Mutational analysis of a nanobody designed against a Bacillaceae carbonic anhydrase

Target, a carbonic anhydrase from Bacillaceae: MSNVVGSLTKKTIVISSINQDMQPLLPIITNRQEKDLLVLNSFGAVITQPYGCLIRNVILALYSENVDEIYLIGEKDRKVGSLDKEELLSKMKQAGVSQGTINTINYIDVVNHDVMDWLVGPSKVQDVMEKNKTFLKGHPFIPNDIPIHAYIADVDTGEYYSV

Starting binder, a 113-residue nanobody: EVQLVESGGGVVQPGGSLRLSCVASRINFSKTIFAWYRQTPGNQRDWLATIFNPDLARYADSVKGRFTVSRDNAKNTVYLQMNSLRPEDTALYYCRDQAYGYWGQGTLVTVSS

Predicted complex (target, then binder):
């Protein structure tokens, strides 16, 4: 690496968890200064579909910023947004979302997936990282040669490892 | 190859204090996260504390308020200040680099009256 354009600084896209405790680890894991990171956050660092808003932002950043790599950084023991499918469904019903509404959305197949599975995503962080890599590597608007690095980090111990 | 050398262990009475040191070499010290662990016979190593940078540390509940981790980037040294020591703190204490996973050889702390 190096900055081959004197006025342009290379940027790194980071897809990470909404857990604020991840923030100090991002520059360390990427070996980049915080100012050179384009951070996109989601619950559990999950990408839920290939044409959603998160992927849109990745595509726009790749073509509008001087981006040379993508990092996927998942949280080992997810502390924020860790509702399971049954727990989420119960809260939605308590708020007035009918089973009929859920059944209709599944029937018309709006998200090409079971809607509750789409909302929750994979339960294991390793599966999240693998599915995220698949969405990025298989996407027709994302260059095949952009490096994609995946890590799992423990926000308490500071341990991190590539996957 | 990373080298980590712990020192400062010894025998201390309950309620006493010890300060452990871990000198790191062959690593980009200022850019590395370091942690302290301890191990009693027959058990896995338990995480105690992590120093992310000079201003940020995190602790296991079992030692929070009694142990303080710090670092001196100029000396490539990580410290563990242990206060209000108890007999259950008796263990072999290790430092670890959290990027590559290298361990030191450990330093023995014995808390007994």
């Amino acid at each position: 690496m190096s900055n081959v354009v004197g006025s342009l600084t290379k940027k790194t896209i980071v897809i990470s968890s909404i857990n604020q405790d991840m923030q100090p680890l991002l520059p360390i894991i990427t070996n980049r200064q915080e100012k050179d990171l384009l951070v996109l956050n989601s619950f559990g660092a999950v990408i839920t579909q290939p044409y959603g808003c998160l992927i849109r932002n990745v595509i726009l950043a790749l073509y509008s910023e001087n981006v040379d790599e993508i990092y996927l950084i998942g949280e080992k023991d997810r502390k924020v947004g860790s509702l399971d499918k049954e727990e989420l469904l119960s809260k939605m019903k308590q708020a007035g979302v009918s089973q009929g509404t859920i059944n209709t959305i599944n029937y018309i197949d709006v998200v090409n997936h079971d809607v509750m599975d789409w909302l929750v995503g994979p339960s294991k962080v390793q599966d999240v990282m693998e599915k995220n890599k698949t969405f990025l590597k298989g996407h027709p608007f994302i260059p095949n040669d952009i490096p994609i690095h995946a890590y799992i980090a423990d926000v308490d111990t500071g341990e991190y490892y590539s996957v | 190859e990373v080298q980590l050398v712990e020192s400062g262990g010894g025998v201390v009475q309950p309620g006493g204090s010890l300060r452990l040191s871990c000198v790191a070499s062959r690593i980009n010290f200022s850019k590395t996260i370091f942690a302290w662990y301890r191990q009693t016979p027959g058990n896995q190593r338990d995480w105690l504390a992590t120093i992310f940078n000079p201003d940020l540390a995190r602790y296991a509940d079992s030692v929070k308020g009694r142990f303080t981790v710090s670092r001196d980037n100029a000396k490539n040294t990580v410290y563990l200040q242990m206060n209000s020591l108890r007999p259950e703190d008796t263990a072999l204490y290790y430092c670890r680099d959290q990027a590559y996973g290298y361990w030191g050889q450990g330093t023995l702390v014995t808390v007994s009256s």

The site on the target comprised helical residues (Asp21, Pro24, Leu25, Pro27, Ile28), the loop residue Asn31, and a loop (Val155 to Thr157) leading into a strand (Gly158 to Tyr160). Numbering is sequential along each chain rather than following an antibody scheme. All structures and effects on binding were computed, not measured. Each round mutated the best design so far, called the reference, and all mutations were in the binder.

In round 1, N53T left predicted affinity essentially unchanged. Neither asparagine nor threonine at this CDR2 position made a persistent contact with the target, and the starting design remained the reference.

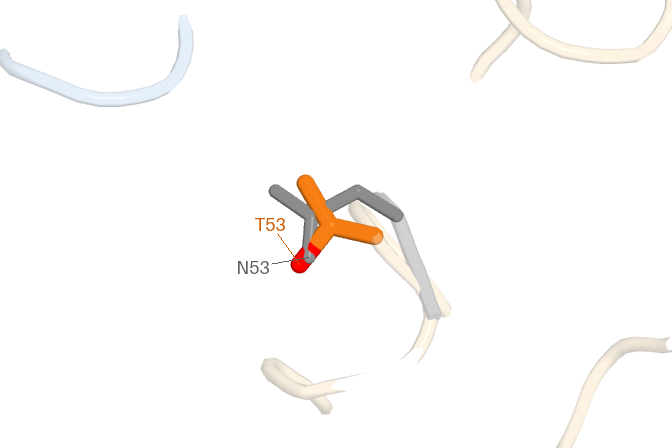
N53T, with no target residue near enough to draw; close-ups show old side chains in gray, new ones in orange and target residues in blue. These views use one predicted model apiece and draw its polar contacts as dashes; a bond that most other predictions lack is treated as absent in the text.

In round 2, T50N sharply lowered predicted affinity. Thr50 in CDR2 had rested against target Thr157 and hydrogen-bonded to its backbone, whereas the variant could not be docked reliably. Asparagine can also donate hydrogen bonds, but probably not with the geometry of threonine's short hydroxyl-bearing side chain.

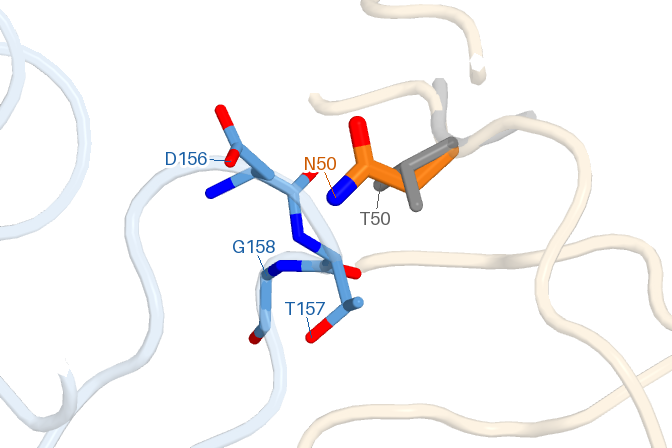
T50N overlaid on the earlier pose, beside target Asp156, Thr157 and Gly158.

Round 3 tested T50H, and the predicted effect was strongly negative. Again no dependable binding mode emerged. An imidazole ring is plausibly too bulky for a position so close to the target loop.

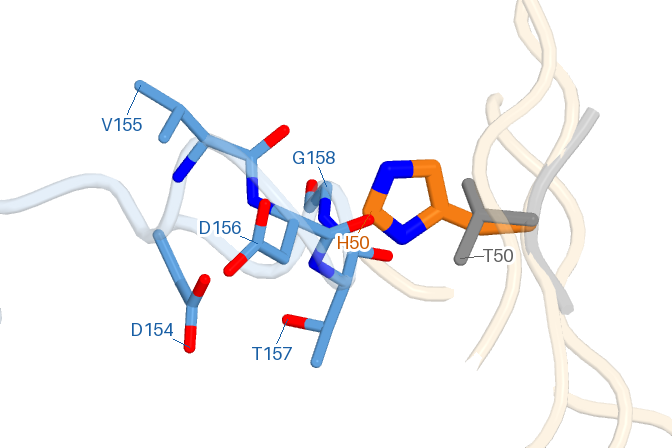
T50H overlaid on the earlier pose, with target Asp154 through Gly158.

K31F/F52M, in round 4, was expected to hurt binding. Phe52 in CDR2 had lain against target Leu25 and Gly158, while Met52 retained only Leu25. In CDR1, Lys31 had grazed target Ile28, and Phe31 added only faint contacts with Asn31 and Tyr160. Losing the flat ring over glycine may have mattered, but the mutations were not separated.

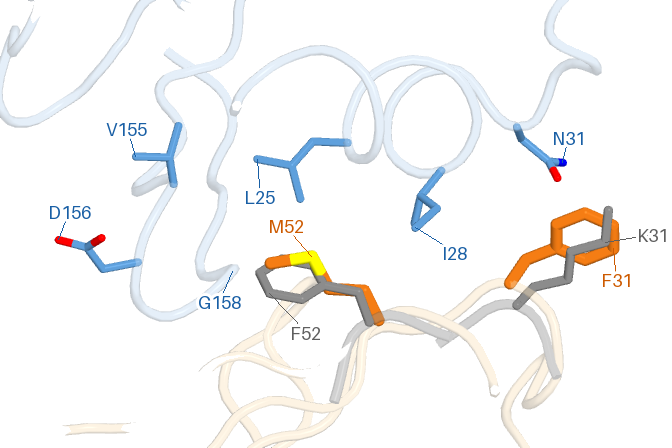
K31F/F52M near target Leu25, Ile28, Asn31 and Gly158.

The round 5 variant, F52L/R96Y, was much less likely to bind, by the model. It removed both the ring at position 52 and the charge with which Arg96 in CDR3 had formed a salt bridge to target Glu159. Its placement was uncertain, and either loss could have been responsible.

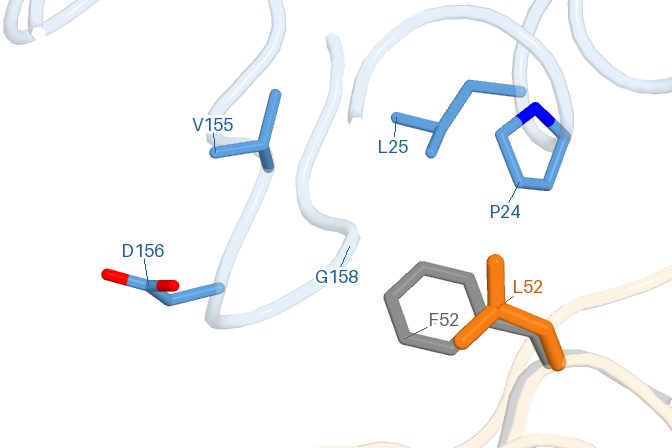
F52L overlaid on the earlier pose, near target Pro24, Leu25 and Gly158.

Predicted affinity also fell steeply with K31L/F52Y in round 6, and no reliable complex was obtained. Tyrosine preserved the ring of Phe52 but added a hydroxyl, which may be hard to accommodate against target Leu25 and Gly158. A contribution from Leu31 could not be excluded.

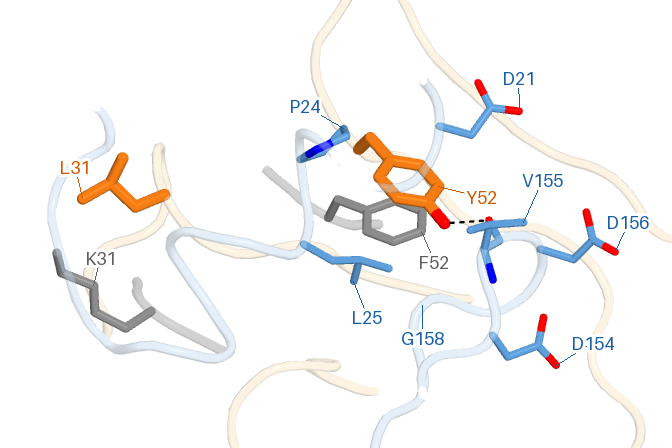
K31L/F52Y, with target residues including Pro24, Leu25 and Gly158.

In round 7, Q98H had a large negative predicted effect. Gln98 in CDR3 had run along target Gly158 and Glu159 and hydrogen-bonded to the Thr157 backbone. The variant had no well-defined pose, suggesting that a rigid ring could not reproduce the reach of the flexible amide.

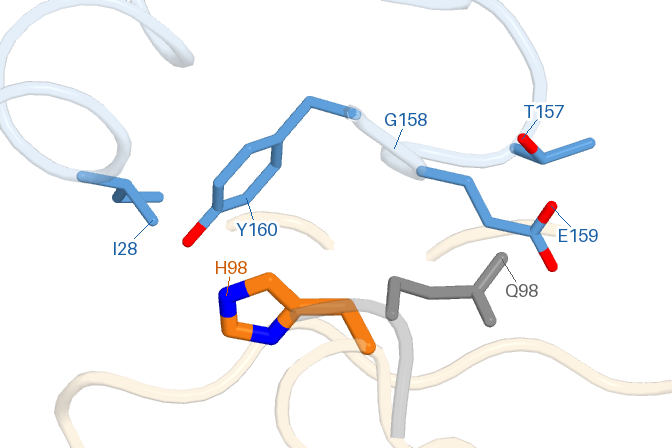
Q98H beside target Ile28 and Thr157 through Tyr160.

With A99R in round 8, predicted affinity rose, and this variant became the reference. Ala99 in CDR3 had contacted target Tyr160, and so did Arg99. The longer side chain may have covered more of the aromatic surface, although no new partner appeared to explain the gain.

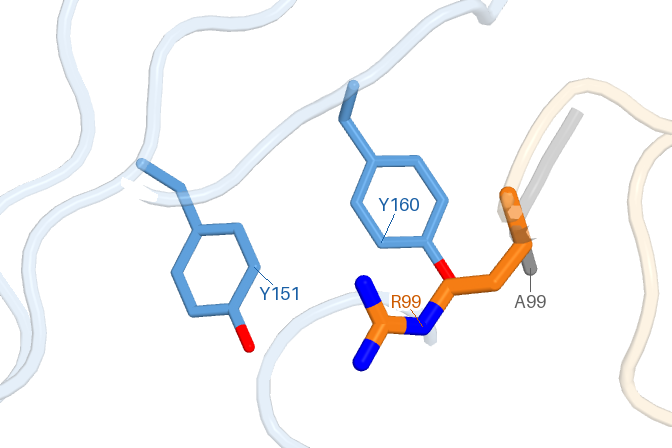
A99R beside target Tyr151 and Tyr160.

R58K lowered predicted affinity in round 9. Arg58 in CDR2 had formed a salt bridge with target Asp21 and hydrogen bonds to the Asp21 and Val155 backbones. Lys58 bridged Asp21 and Asp156 but lacked those hydrogen bonds.

Elsewhere, binder Arg96 lost its salt bridge to Glu159, and binder Ile33 left Gly158 and Tyr160. New hydrogen bonds, from framework Tyr37 to target Glu159 and from Arg99 to target Asn31 and Tyr160, apparently did not compensate.

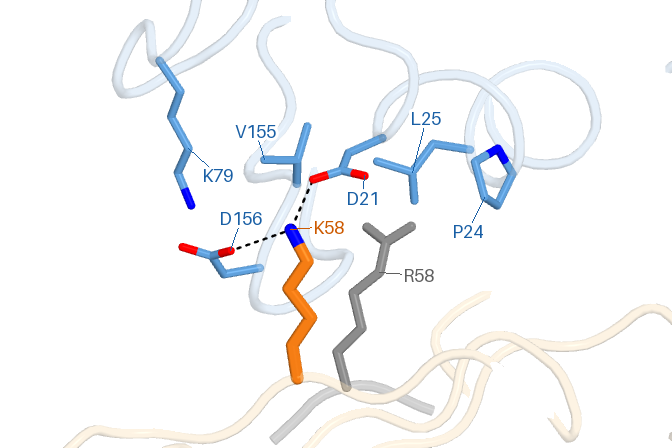
R58K with target residues including Asp21, Lys79, Val155 and Asp156.

In round 10, Q98L was expected to hurt considerably, and the model found no convincing pose. In the reference, Gln98 bonded to the target Thr157 backbone and also paired its own backbone with that of Tyr160. Leucine has no side-chain donor, so together with round 7 this suggested a need for both the polarity and the shape of glutamine.

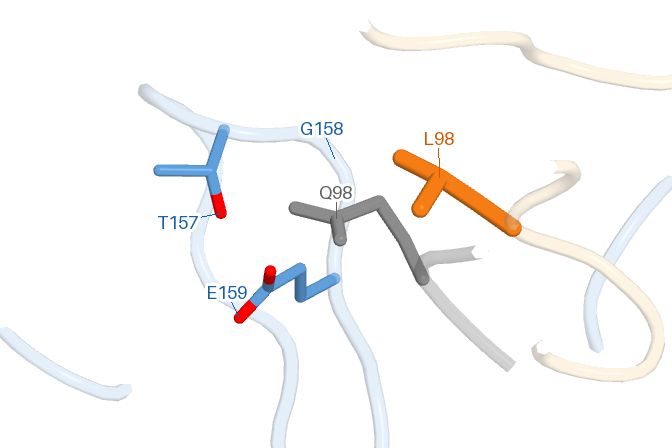
Q98L next to target Thr157, Gly158 and Glu159.

T50Y/R99V, in round 11, made binding far less likely, by the model, and left the complex poorly defined. It replaced the Thr50 hydroxyl that engaged target Thr157 with a large ring and shortened the residue lying on Tyr160. Crowding at position 50 would fit rounds 2 and 3, but Val99 may have contributed.

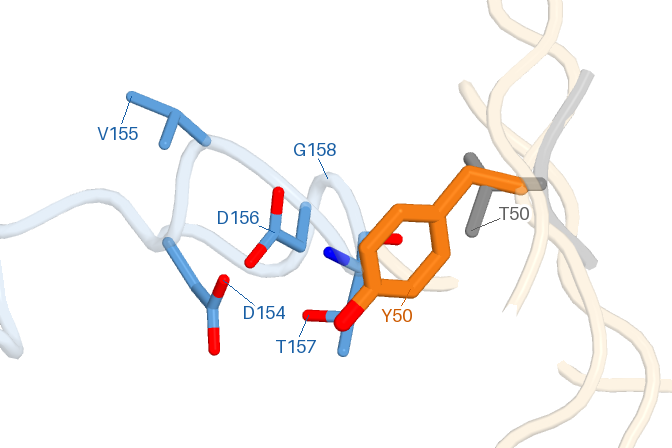
T50Y overlaid on the earlier pose, with target Asp154 through Gly158.

In round 12, the predicted effect of T32D/R58K was positive, and both mutations joined Arg99 in the reference. Thr32 in CDR1 had made no lasting contact, and Asp32 only brushed target Ile28. Lys58 again bridged Asp21 and Asp156, this time keeping the hydrogen bond to the Val155 backbone despite the nearby like charge of target Lys79. Binder Tyr37 gained contact with Glu159 and Arg99 with Ile28, while binder Ile33 left Gly158 and Tyr160, and Leu56 loosened from Pro24.

Since R58K alone had been unfavorable on the same reference, T32D made the difference. Its own faint contact did not explain this, so it may have acted indirectly, through loop shape or overall charge.

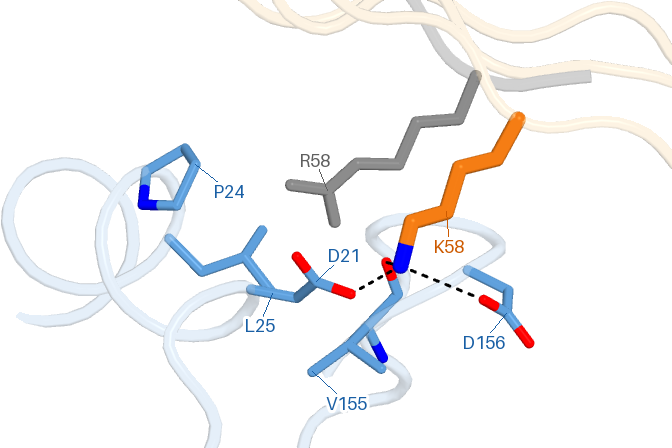
R58K from round 12, near target Asp21, Val155 and Asp156.

Round 13 introduced R99S, and predicted affinity fell substantially. Arg99 by now leaned on target Ile28, hydrogen-bonded to Asn31 and made a backbone hydrogen bond with Tyr160. Ser99 kept only the backbone bond, presumably being too short for the other partners. Binder Tyr37 also fitted less closely against Glu159.

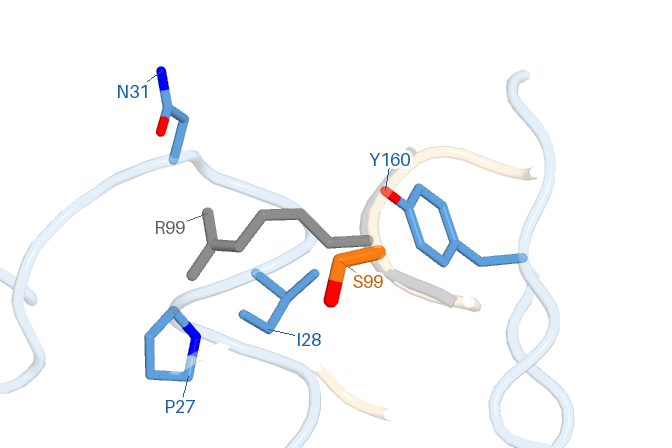
R99S with target Pro27, Ile28, Asn31 and Tyr160.

K31A was expected to help in round 14 and was carried into the reference. Lysine and alanine both made only marginal contact with target Ile28, so the contacts offered no explanation. Removing a long, charged side chain with no partner may have been beneficial in itself.

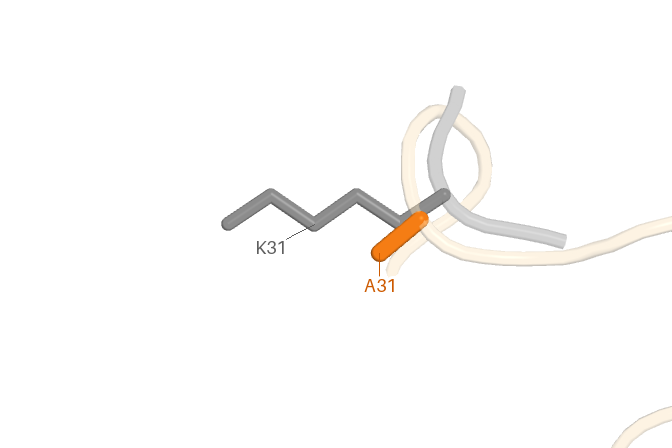
K31A, with no target residue close enough to be drawn.

In round 15, F52I/Y100H reduced predicted affinity. Phe52 had spanned target Pro24, Leu25 and Gly158, whereas Ile52 only skimmed Pro24. In CDR3, His100 lost the light contact of Tyr100 with target Asn31. The lost hydrophobic coverage at position 52 seemed the likelier cause, though it was not tested alone.

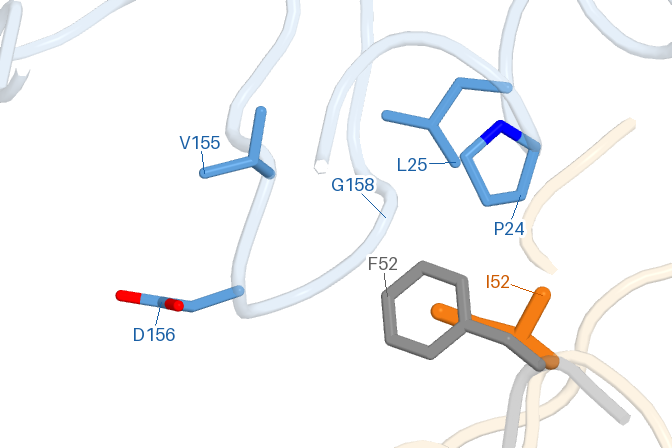
F52I near target Pro24, Leu25 and Gly158.

The predicted effect of R99L in round 16 was negative. Leu99 retained the contact with target Ile28 and the backbone bond to Tyr160, but could not hydrogen-bond to Asn31. Binder Gln98 gained a backbone bond to Tyr160, while Phe52 drew away from Gly158. The penalty was milder than for serine in round 13, suggesting that both the nonpolar stem and the polar tip of arginine contributed.

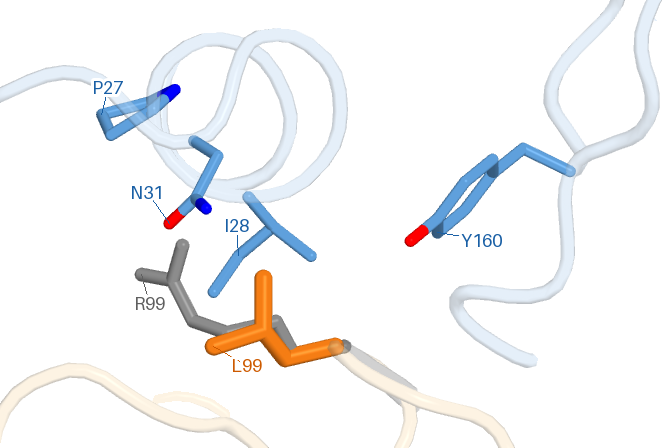
R99L with target Pro27, Ile28, Asn31 and Tyr160.

In round 17, A31R made the design less likely to bind, by the model. Like Ala31, Arg31 grazed target Ile28, but it also reached the target's Arg32 and Gln33. Repulsion between the arginines was a plausible cause, consistent with the earlier benefit of removing lysine here.

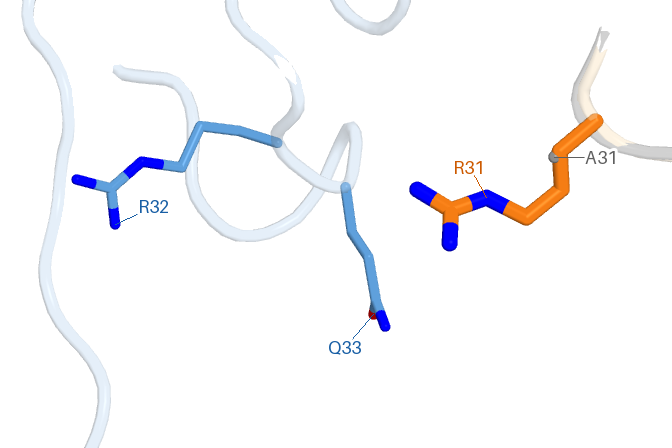
A31R near the target's Arg32 and Gln33.

In round 18, I33M/L56W caused a large drop in predicted affinity, with no trustworthy pose. Ile33 in CDR1 had nestled against target Pro24 and Ile28, and Leu56 in CDR2 had lightly touched Pro24. A longer methionine or a bulkier tryptophan could have crowded the helix, and their effects could not be distinguished.

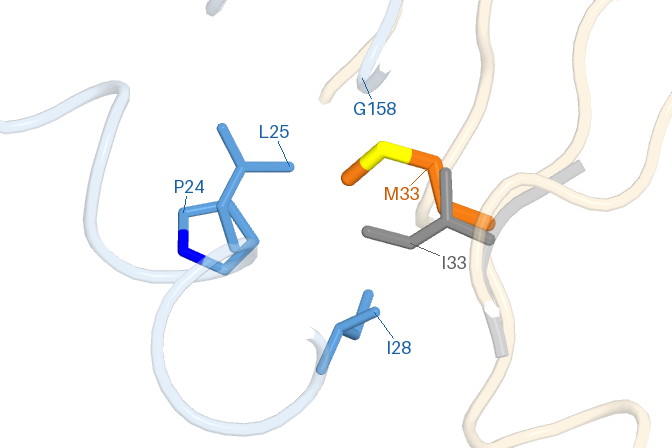
I33M near target Pro24, Leu25, Ile28 and Gly158.

The best design overall came from round 14 and carried K31A/T32D/R58K/A99R. Its predicted affinity was far above that of the starting nanobody, and its interface was modelled with confidence.

Final binder: EVQLVESGGGVVQPGGSLRLSCVASRINFSADIFAWYRQTPGNQRDWLATIFNPDLAKYADSVKGRFTVSRDNAKNTVYLQMNSLRPEDTALYYCRDQRYGYWGQGTLVTVSS

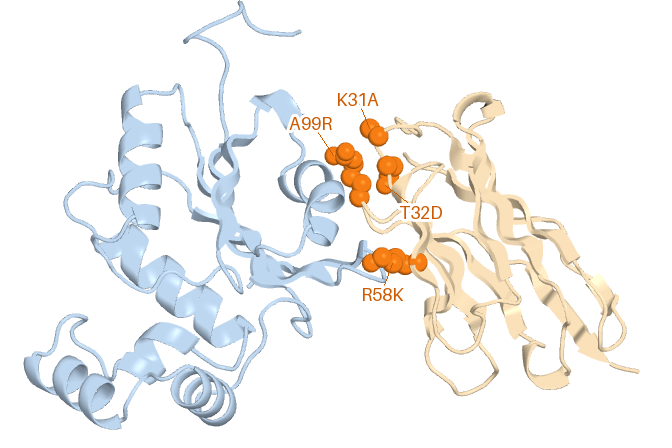
The final complex, with the target in pale blue, the binder in pale orange and side chains differing from the start as orange spheres.

For this target, the predictions favored precisely sized polar groups at the backbone of Thr157, supplied by binder Thr50 and Gln98, and nonpolar cover for the helix, supplied by Ile33 on Pro24 and Ile28 and by Phe52 on Pro24, Leu25 and Gly158. They also favored a long side chain with a polar tip at position 99, where arginine reached target Ile28 and Asn31. A positive charge at position 58 matched target Asp21 and Asp156, although lysine outperformed arginine only when accompanied by Asp32 in the binder. Framework Trp47 on target Asp156 and Thr157, and Tyr37 on Glu159, completed the interface but were never varied.

The predictions argued against larger residues at binder position 50, histidine or leucine at 98, short or purely nonpolar residues at 99, and a long positive side chain at 31, where alanine did best. Replacing Phe52 or Ile33 also appeared risky, although both were changed only alongside other mutations.